# Substitutions in a nanobody designed against a DUF2849 domain-containing protein

Target, a DUF2849 domain-containing protein from Gammaproteobacteria: MKKLLVIRNQNNHYLGRHGEWLDGSHVSALFRTEHRDAALNELFETNIRDFDLRGEILECEIDKHGYPVVELINPIAAVPDAMPATERAGGEALADDNTAT

Starting nanobody, numbered sequentially like the target: QVQLVESGGGLVQAGGTLKLSCAASGSISIIMIMAWYRQAPGKQRELVASIDMYGGTRYADSVKGRFTISKDNAENTLYLRMNSLKPEDTAVYYCKALVLENWRMNDYWGQGTQVTVSS

Predicted structure:
Amino acid sequence: MKKLLVIRNQNNHYLGRHGEWLDGSHVSALFRTEHRDAALNELFETNIRDFDLRGEILECEIDKHGYPVVELINPIAAVPDAMPATERAGGEALADDNTAT
Amino acid sequence: QVQLVESGGGLVQAGGTLKLSCAASGSISIIMIMAWYRQAPGKQRELVASIDMYGGTRYADSVKGRFTISKDNAENTLYLRMNSLKPEDTAVYYCKALVLENWRMNDYWGQGTQVTVSS
Repeated sequence: MKKLLVIRNQNNHYLGRHGEWLDGSHVSALFRTEHRDAALNELFETNIRDFDLRGEILECEIDKHGYPVVELINPIAAVPDAMPATERAGGEALADDNTAT
Repeated sequence: QVQLVESGGGLVQAGGTLKLSCAASGSISIIMIMAWYRQAPGKQRELVASIDMYGGTRYADSVKGRFTISKDNAENTLYLRMNSLKPEDTAVYYCKALVLENWRMNDYWGQGTQVTVSS
């Protein structure tokens, strides 16, 4: 029985098809292969670029659309574009709602 | 479980040579990459040199041409030959191994060996 193989790092993020790390919410973007030698080669090449990587090759079930079934363990939070320090300071939001009283 | 033991550190004068060793032992599946790191007082640990399972090597710019990484696969031992040593090479040197175990890459570190280069 063939299984899909994906690569997950120590932060519970999955390797994307373009070398990025993803949370797995968009399974079509993930690197995947049926072949262990291809998965191992990809993990090795990725580790050459990042020596702190502790990656794992995982066997996954295949969903009805042919994509890997993976767990969303560590969602990537949206990071607002260039969060300015003054707007980022939590006290301003709270002060704004009460200062007019 | 992999254990790494560094040796070969010591005090040496500037311009001198030292050879570090790192012996790997224990339940070793596949060592994919081995590396030397160093940490000087008050600084972050930095990569010095690495060697992969196919013999490919990489070096920090600050040590290129002076340091040589090598390994003996039969003895599971990593070496760092350090030539033309400078006082700024003074640091604790650490061995690291990236080991593939059950399709997972695990890292292992030694306890470090002190290298001191006097002027």

All structures and binding effects here were computed predictions, not laboratory measurements.

## D52N and M105T

Binder Asp52 touched target Phe44, while binder Met105 lay against target Leu43, Asn47, Arg54 and Gly55. Scoring this variant suggested poorer binding. No reliable pose emerged, perhaps because threonine was too short to replace methionine, though neither substitution was isolated.

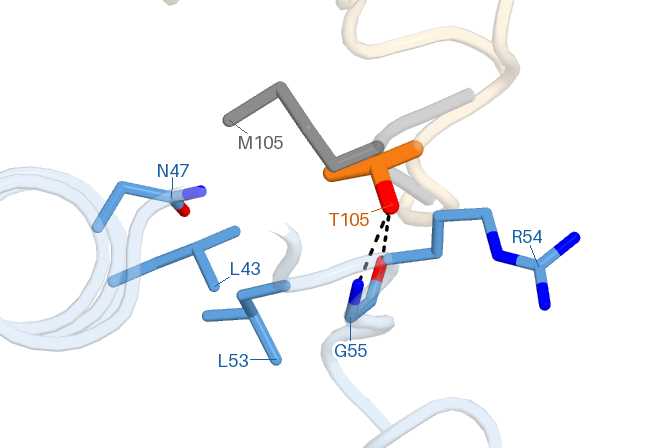
M105T beside target Leu43, Asn47, Leu53, Arg54 and Gly55, with the old side chain gray, the new one orange and target residues blue. Dashes in these pictures mark polar contacts in a single prediction; the description keeps to bonds found in a majority of the models.

## S50Q

Binder Ser50, in CDR2, rested against target Phe51. Carrying S50Q, the binder formed a stronger predicted interaction than the starting design, and Gln50 was kept. It only grazed Phe51, and contacts elsewhere were both gained and lost, leaving no clear explanation.

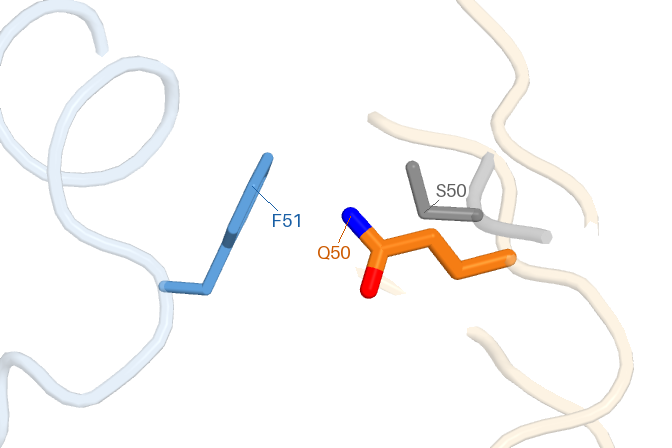
S50Q beside target Phe51.

## M32F and Y54R

Binder Met32, in CDR1, touched target Leu43, Phe44 and Asn47; binder Tyr54, in CDR2, touched target Phe44 and Ile48. With both substitutions, the predicted hold tightened, and both were carried forward. Phe32 additionally reached target Leu40, while binder Arg54 retained Phe44, hydrogen-bonded to target Asn41 and formed a salt bridge with target Glu45. Either broader hydrophobic coverage or the charge pair could have helped.

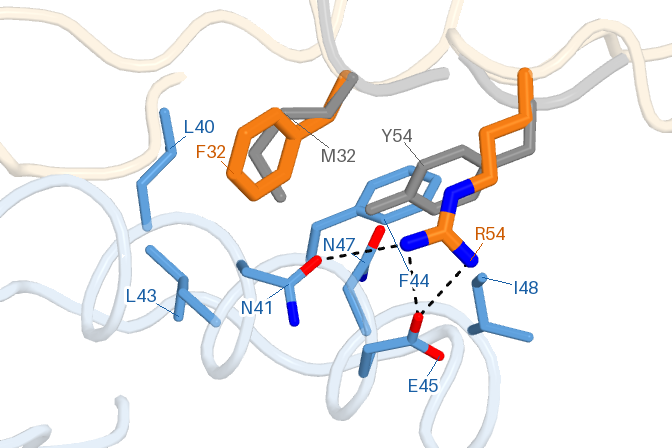
M32F and Y54R with target Leu40, Asn41, Leu43, Phe44, Glu45, Asn47 and Ile48.

## Q50S

Binder Gln50 had been skimming target Phe51. Scoring the reversion suggested better binding, so serine was kept. Ser50 and binder Leu47 both settled against Phe51, although some contacts elsewhere disappeared. The preference at position 50 apparently depended on the surrounding residues.

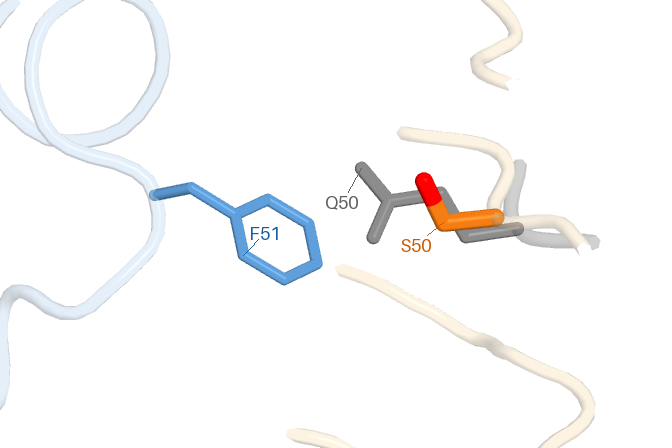
Q50S beside target Phe51.

## R54I and W103E

Binder Arg54 contacted target Phe44 and Glu45; binder Trp103, in CDR3, covered target Arg36, Leu40 and Ile57. This variant's modelled interaction was weaker than that of the best design so far. Glu103 paired with Arg36 and kept the backbone hydrogen bond to Ile57, but Ile54 could not pair with Glu45. The new salt bridge seemingly failed to offset the losses.

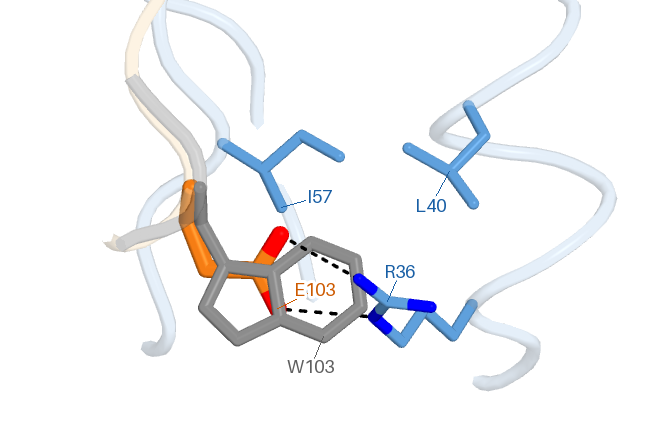
W103E with target Arg36, Leu40 and Ile57.

## M53Y and R54N

Binder Met53 and Arg54 both touched target Phe44, and the arginine also paired with target Glu45. With these substitutions, the predicted hold loosened. Tyr53 stayed against Phe44, but Asn54 made no lasting contact, again suggesting a role for the long, positive side chain.

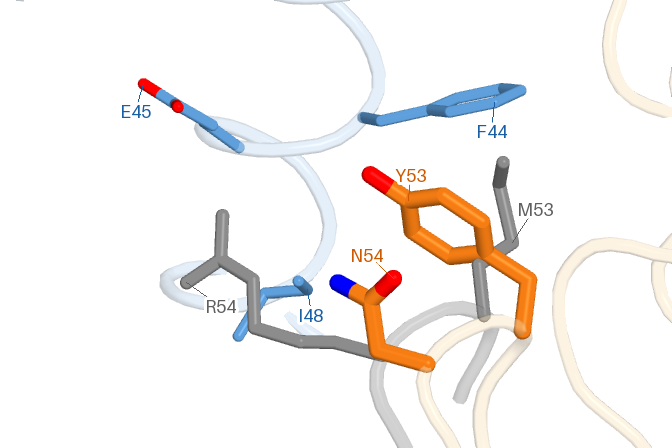
R54N and M53Y with target Phe44, Glu45 and Ile48.

## R104H

Binder Arg104, in CDR3, lay along target Glu56. Scoring R104H suggested essentially unchanged binding, and arginine stayed. Histidine touched the same residue, so that contact apparently did not require arginine.

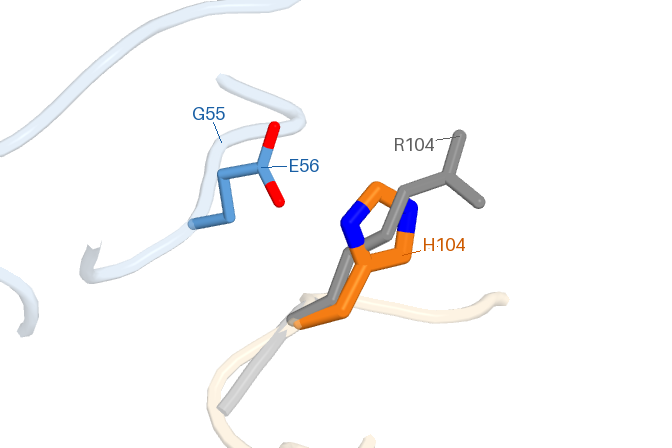
R104H beside target Gly55 and Glu56.

## F32W, I33L and L100K

Binder Phe32 met target Leu43 and Phe44, binder Ile33 met target Phe51, and binder Leu100 met target Leu40. Carrying these substitutions, the binder formed a far weaker predicted interaction. Its placement became uncertain; tryptophan's bulk or lysine's charge may have disrupted the hydrophobic patch.

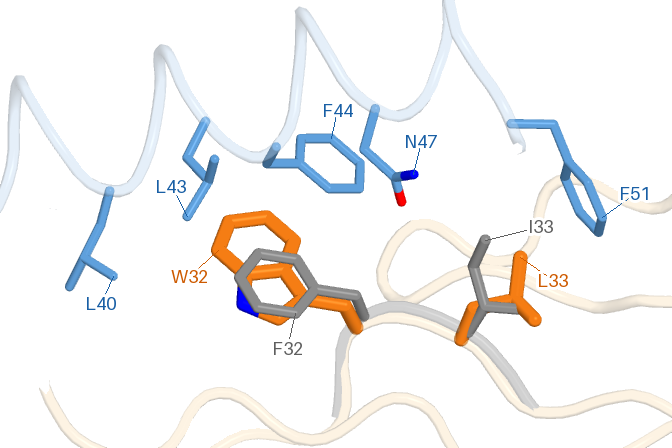
F32W and I33L, laid onto the earlier pose, with target Leu40, Leu43, Phe44, Asn47 and Phe51.

## D52N, L100F and W103M

Binder Asp52 brushed target Ile48, binder Leu100 touched target Leu40, and binder Trp103 covered target Arg36, Leu40 and Ile57. With these substitutions, the modelled hold tightened, and all three were adopted. Phe100 spanned Leu40, Leu43 and Ile57, Met103 kept only Ile57 and its backbone hydrogen bond, and Asn52 remained marginal. The new ring may have filled the hydrophobic site better, though its contribution was not isolated.

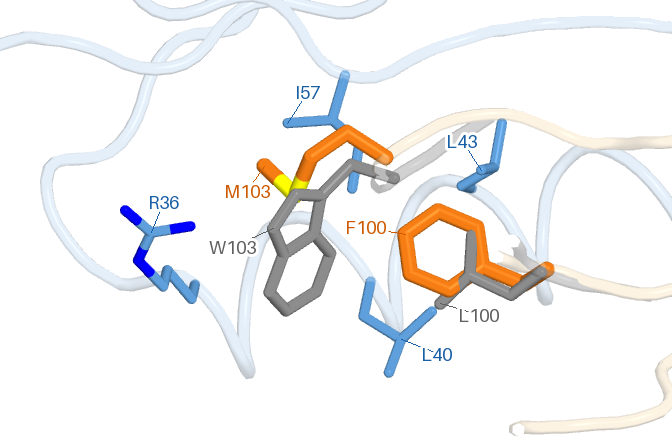
W103M and L100F with target Arg36, Leu40, Leu43 and Ile57, the old binder laid onto the new pose.

## R104K

Binder Arg104 now formed a salt bridge with target Glu56. Scoring R104K suggested about the same binding, and arginine was retained. Lysine touched Glu56 without the bridge, implying that this charge pair contributed little.

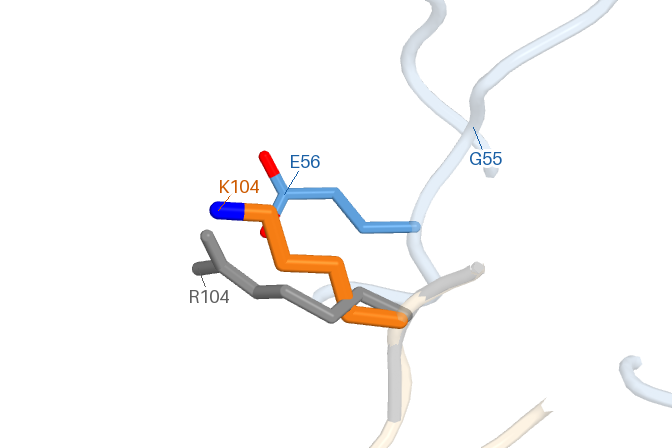
R104K beside target Gly55 and Glu56.

## S29G and G55D

Neither binder Ser29, in CDR1, nor binder Gly55, in CDR2, consistently touched the target. This variant's predicted interaction roughly matched that of the best design so far, which stayed in place. Both replacements also remained out of contact, probably explaining the tolerance.

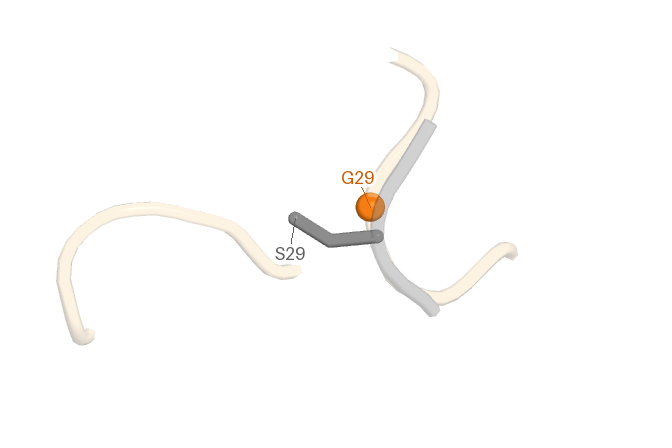
S29G, with no target residue close enough to draw.

## F32S, S50L and F100E

Binder Phe32 and Phe100 together covered target Leu40, Leu43, Phe44, Asn47 and Ile57, while binder Ser50 touched target Phe51. With these substitutions, the computed hold loosened. The pose shifted: Ser32 reached only Phe44, Glu100 met Leu40 and Phe44, and Leu50 kept Phe51. Replacing both rings with polar groups probably sacrificed hydrophobic burial.

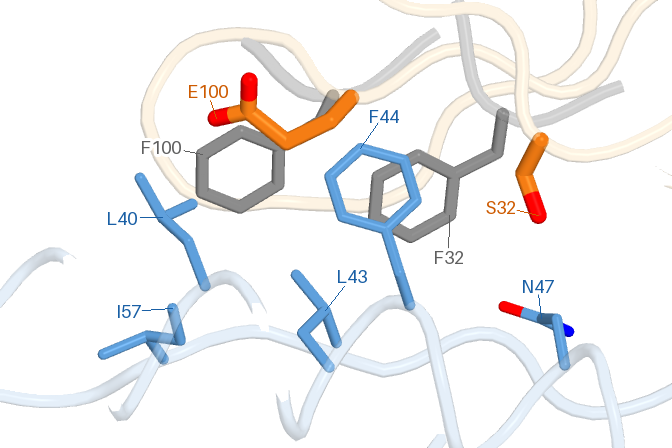
F100E and F32S with target Leu40, Leu43, Phe44, Asn47 and Ile57.

## I30H, F32E and R104F

Binder Ile30 grazed target Leu40, binder Phe32 covered the target helix there, and binder Arg104 paired with target Glu56. Scoring this variant suggested far poorer binding. No dependable pose was found. Burying glutamate against hydrophobic residues was a plausible cause, although the other substitutions could have contributed.

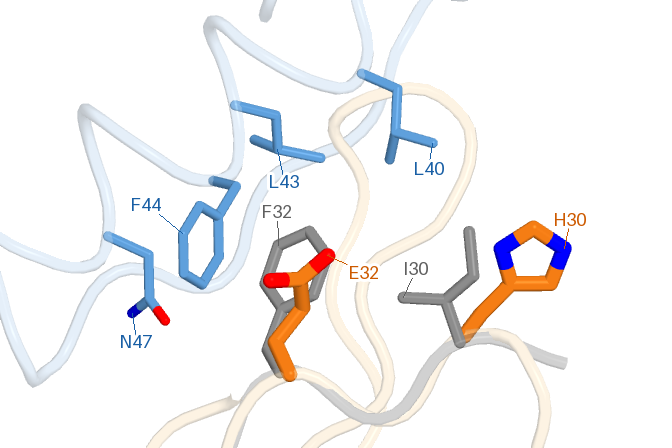
F32E and I30H, laid onto the earlier pose, with target Leu40, Leu43, Phe44 and Asn47.

## R104K and D107P

Binder Arg104 and Asp107 formed salt bridges with target Glu56 and Arg54, respectively. Carrying both substitutions, the binder formed a much weaker modelled interaction. The pose moved, both bridges vanished, and Pro107 scarcely reached target Arg54. Since R104K alone was neutral, proline probably did the damage, by removing the charge or distorting CDR3.

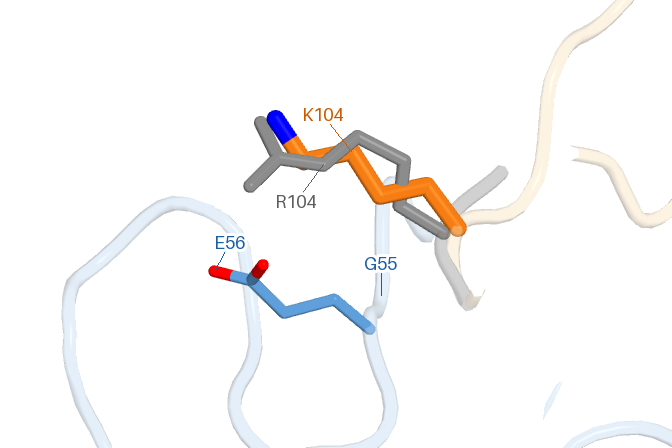
R104K beside target Gly55 and Glu56.

## F32Y

Binder Phe32 sat against target Leu40, Leu43, Phe44 and Asn47. With F32Y, the predicted hold loosened sharply. Tyr32 lost Leu40, and binder Asp107 lost its packing against target Arg54. Tyrosine adds only a hydroxyl, suggesting that this site had little tolerance for extra size or polarity.

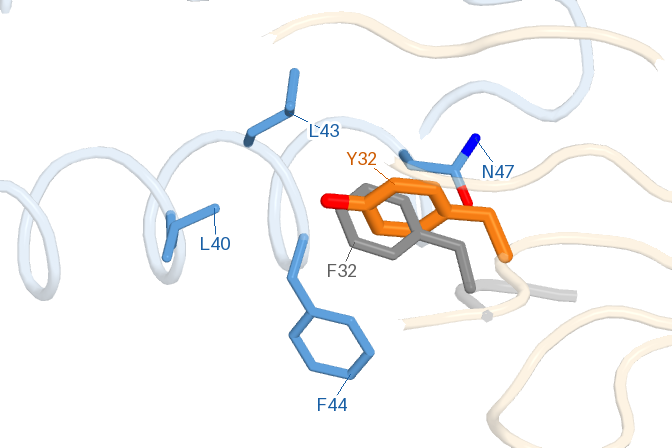
F32Y with target Leu40, Leu43, Phe44 and Asn47.

## F100Y, R104H and D107H

Binder Phe100 covered target Leu40, Leu43 and Ile57, while binder Arg104 and Asp107 paired with target Glu56 and Arg54. Scoring this variant suggested much poorer binding. The model could not settle on a pose. R104H had been tolerated in an earlier design, so the added hydroxyl or the lost aspartate seemed likelier causes.

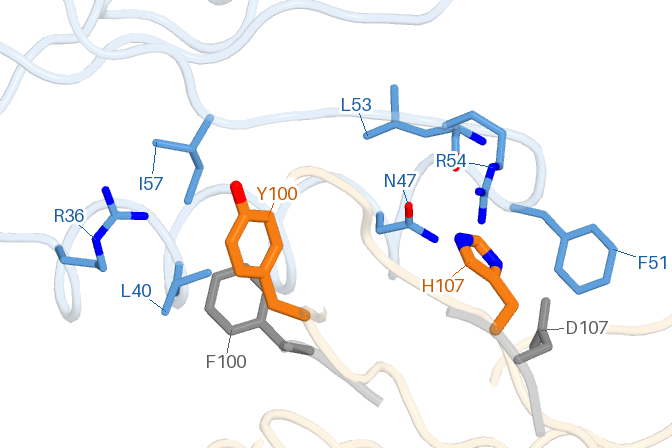
F100Y and D107H with target Arg36, Leu40, Asn47, Phe51, Leu53, Arg54 and Ile57.

## F32Q and M105Q

Binder Phe32 covered the target helix, and binder Met105 nestled among target Leu43, Asn47, Leu53, Arg54 and Gly55. This variant's predicted interaction was far weaker than that of the best design so far. In a shifted pose, Gln32 touched only target Phe44, while Gln105 lost Asn47 but hydrogen-bonded to the Leu53 backbone. That bond apparently could not compensate for reduced hydrophobic contact.

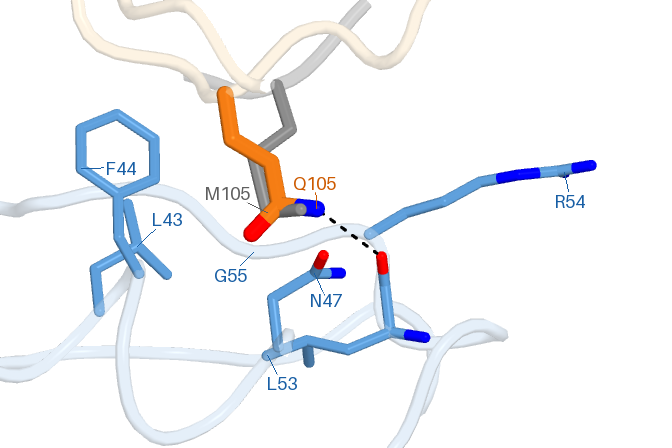
M105Q with target Leu43, Phe44, Asn47, Leu53, Arg54 and Gly55.

## R58Y, L98P and R104P

Binder Arg58, Leu98 and Arg104 touched target Phe51, Arg54 and Glu56, respectively. With these substitutions, the modelled hold loosened greatly. No credible pose remained, possibly because two prolines distorted CDR3, whose backbone had hydrogen-bonded to target Gly55 and Ile57.

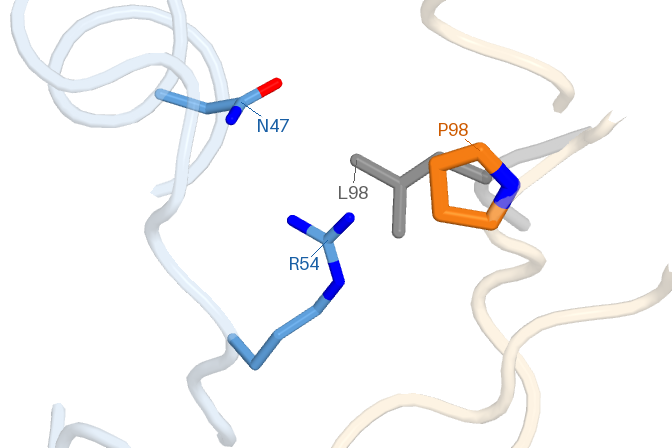
L98P, laid onto the earlier pose, with target Asn47 and Arg54.

## L98A and D107K

Binder Leu98 and Asp107 both lay against target Arg54, the aspartate forming a salt bridge. Scoring this variant suggested far poorer binding. The pose became unreliable; lysine may have repelled the arginine, while alanine offered it less surface.

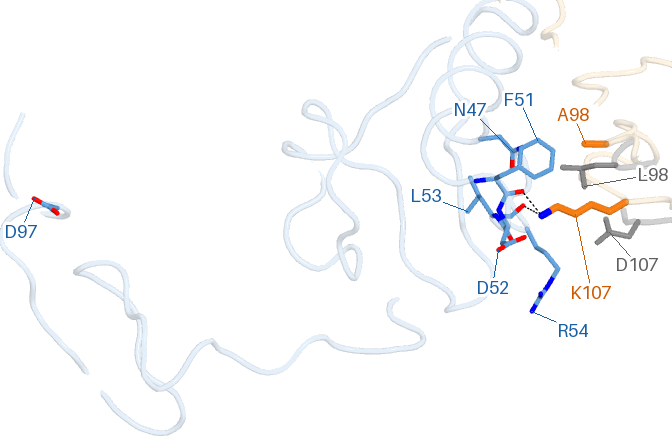
D107K and L98A with target Asn47, Phe51, Asp52, Leu53, Arg54 and Asp97.

## The final design and the target's preferences

The best design overall carried M32F, D52N, Y54R, L100F and W103M. It had a confidently modelled interface and was predicted to bind far better than the start.

Final nanobody: QVQLVESGGGLVQAGGTLKLSCAASGSISIIFIMAWYRQAPGKQRELVASINMRGGTRYADSVKGRFTISKDNAENTLYLRMNSLKPEDTAVYYCKALVFENMRMNDYWGQGTQVTVSS

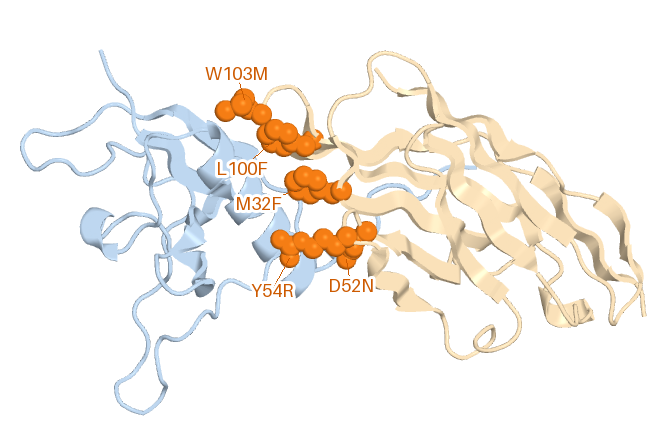
The final complex, with the target pale blue, the binder pale orange and side chains differing from the start as orange spheres.

The predictions favored hydrophobic coverage of target Leu40, Leu43, Phe44 and Ile57, supplied by binder Phe32, Phe100 and Met105. The backbones of binder residues 103 and 105 hydrogen-bonded to target Ile57 and Gly55, while binder Ile33, Leu47, Ser50 and Arg58 surrounded target Phe51.

Around this core, they favored complementary charges: binder Arg54 facing target Glu45, and binder Asp107, alongside Leu98, facing target Arg54. Binder position 104 tolerated histidine or lysine, and positions 29 and 55 tolerated the changes tried.

The predictions argued most directly against tyrosine at binder position 32. Evidence from combined substitutions also disfavored other polar or bulkier residues there, polar residues at 100 and 105, prolines in CDR3, and loss of the positive charge at 54 or the negative charge at 107.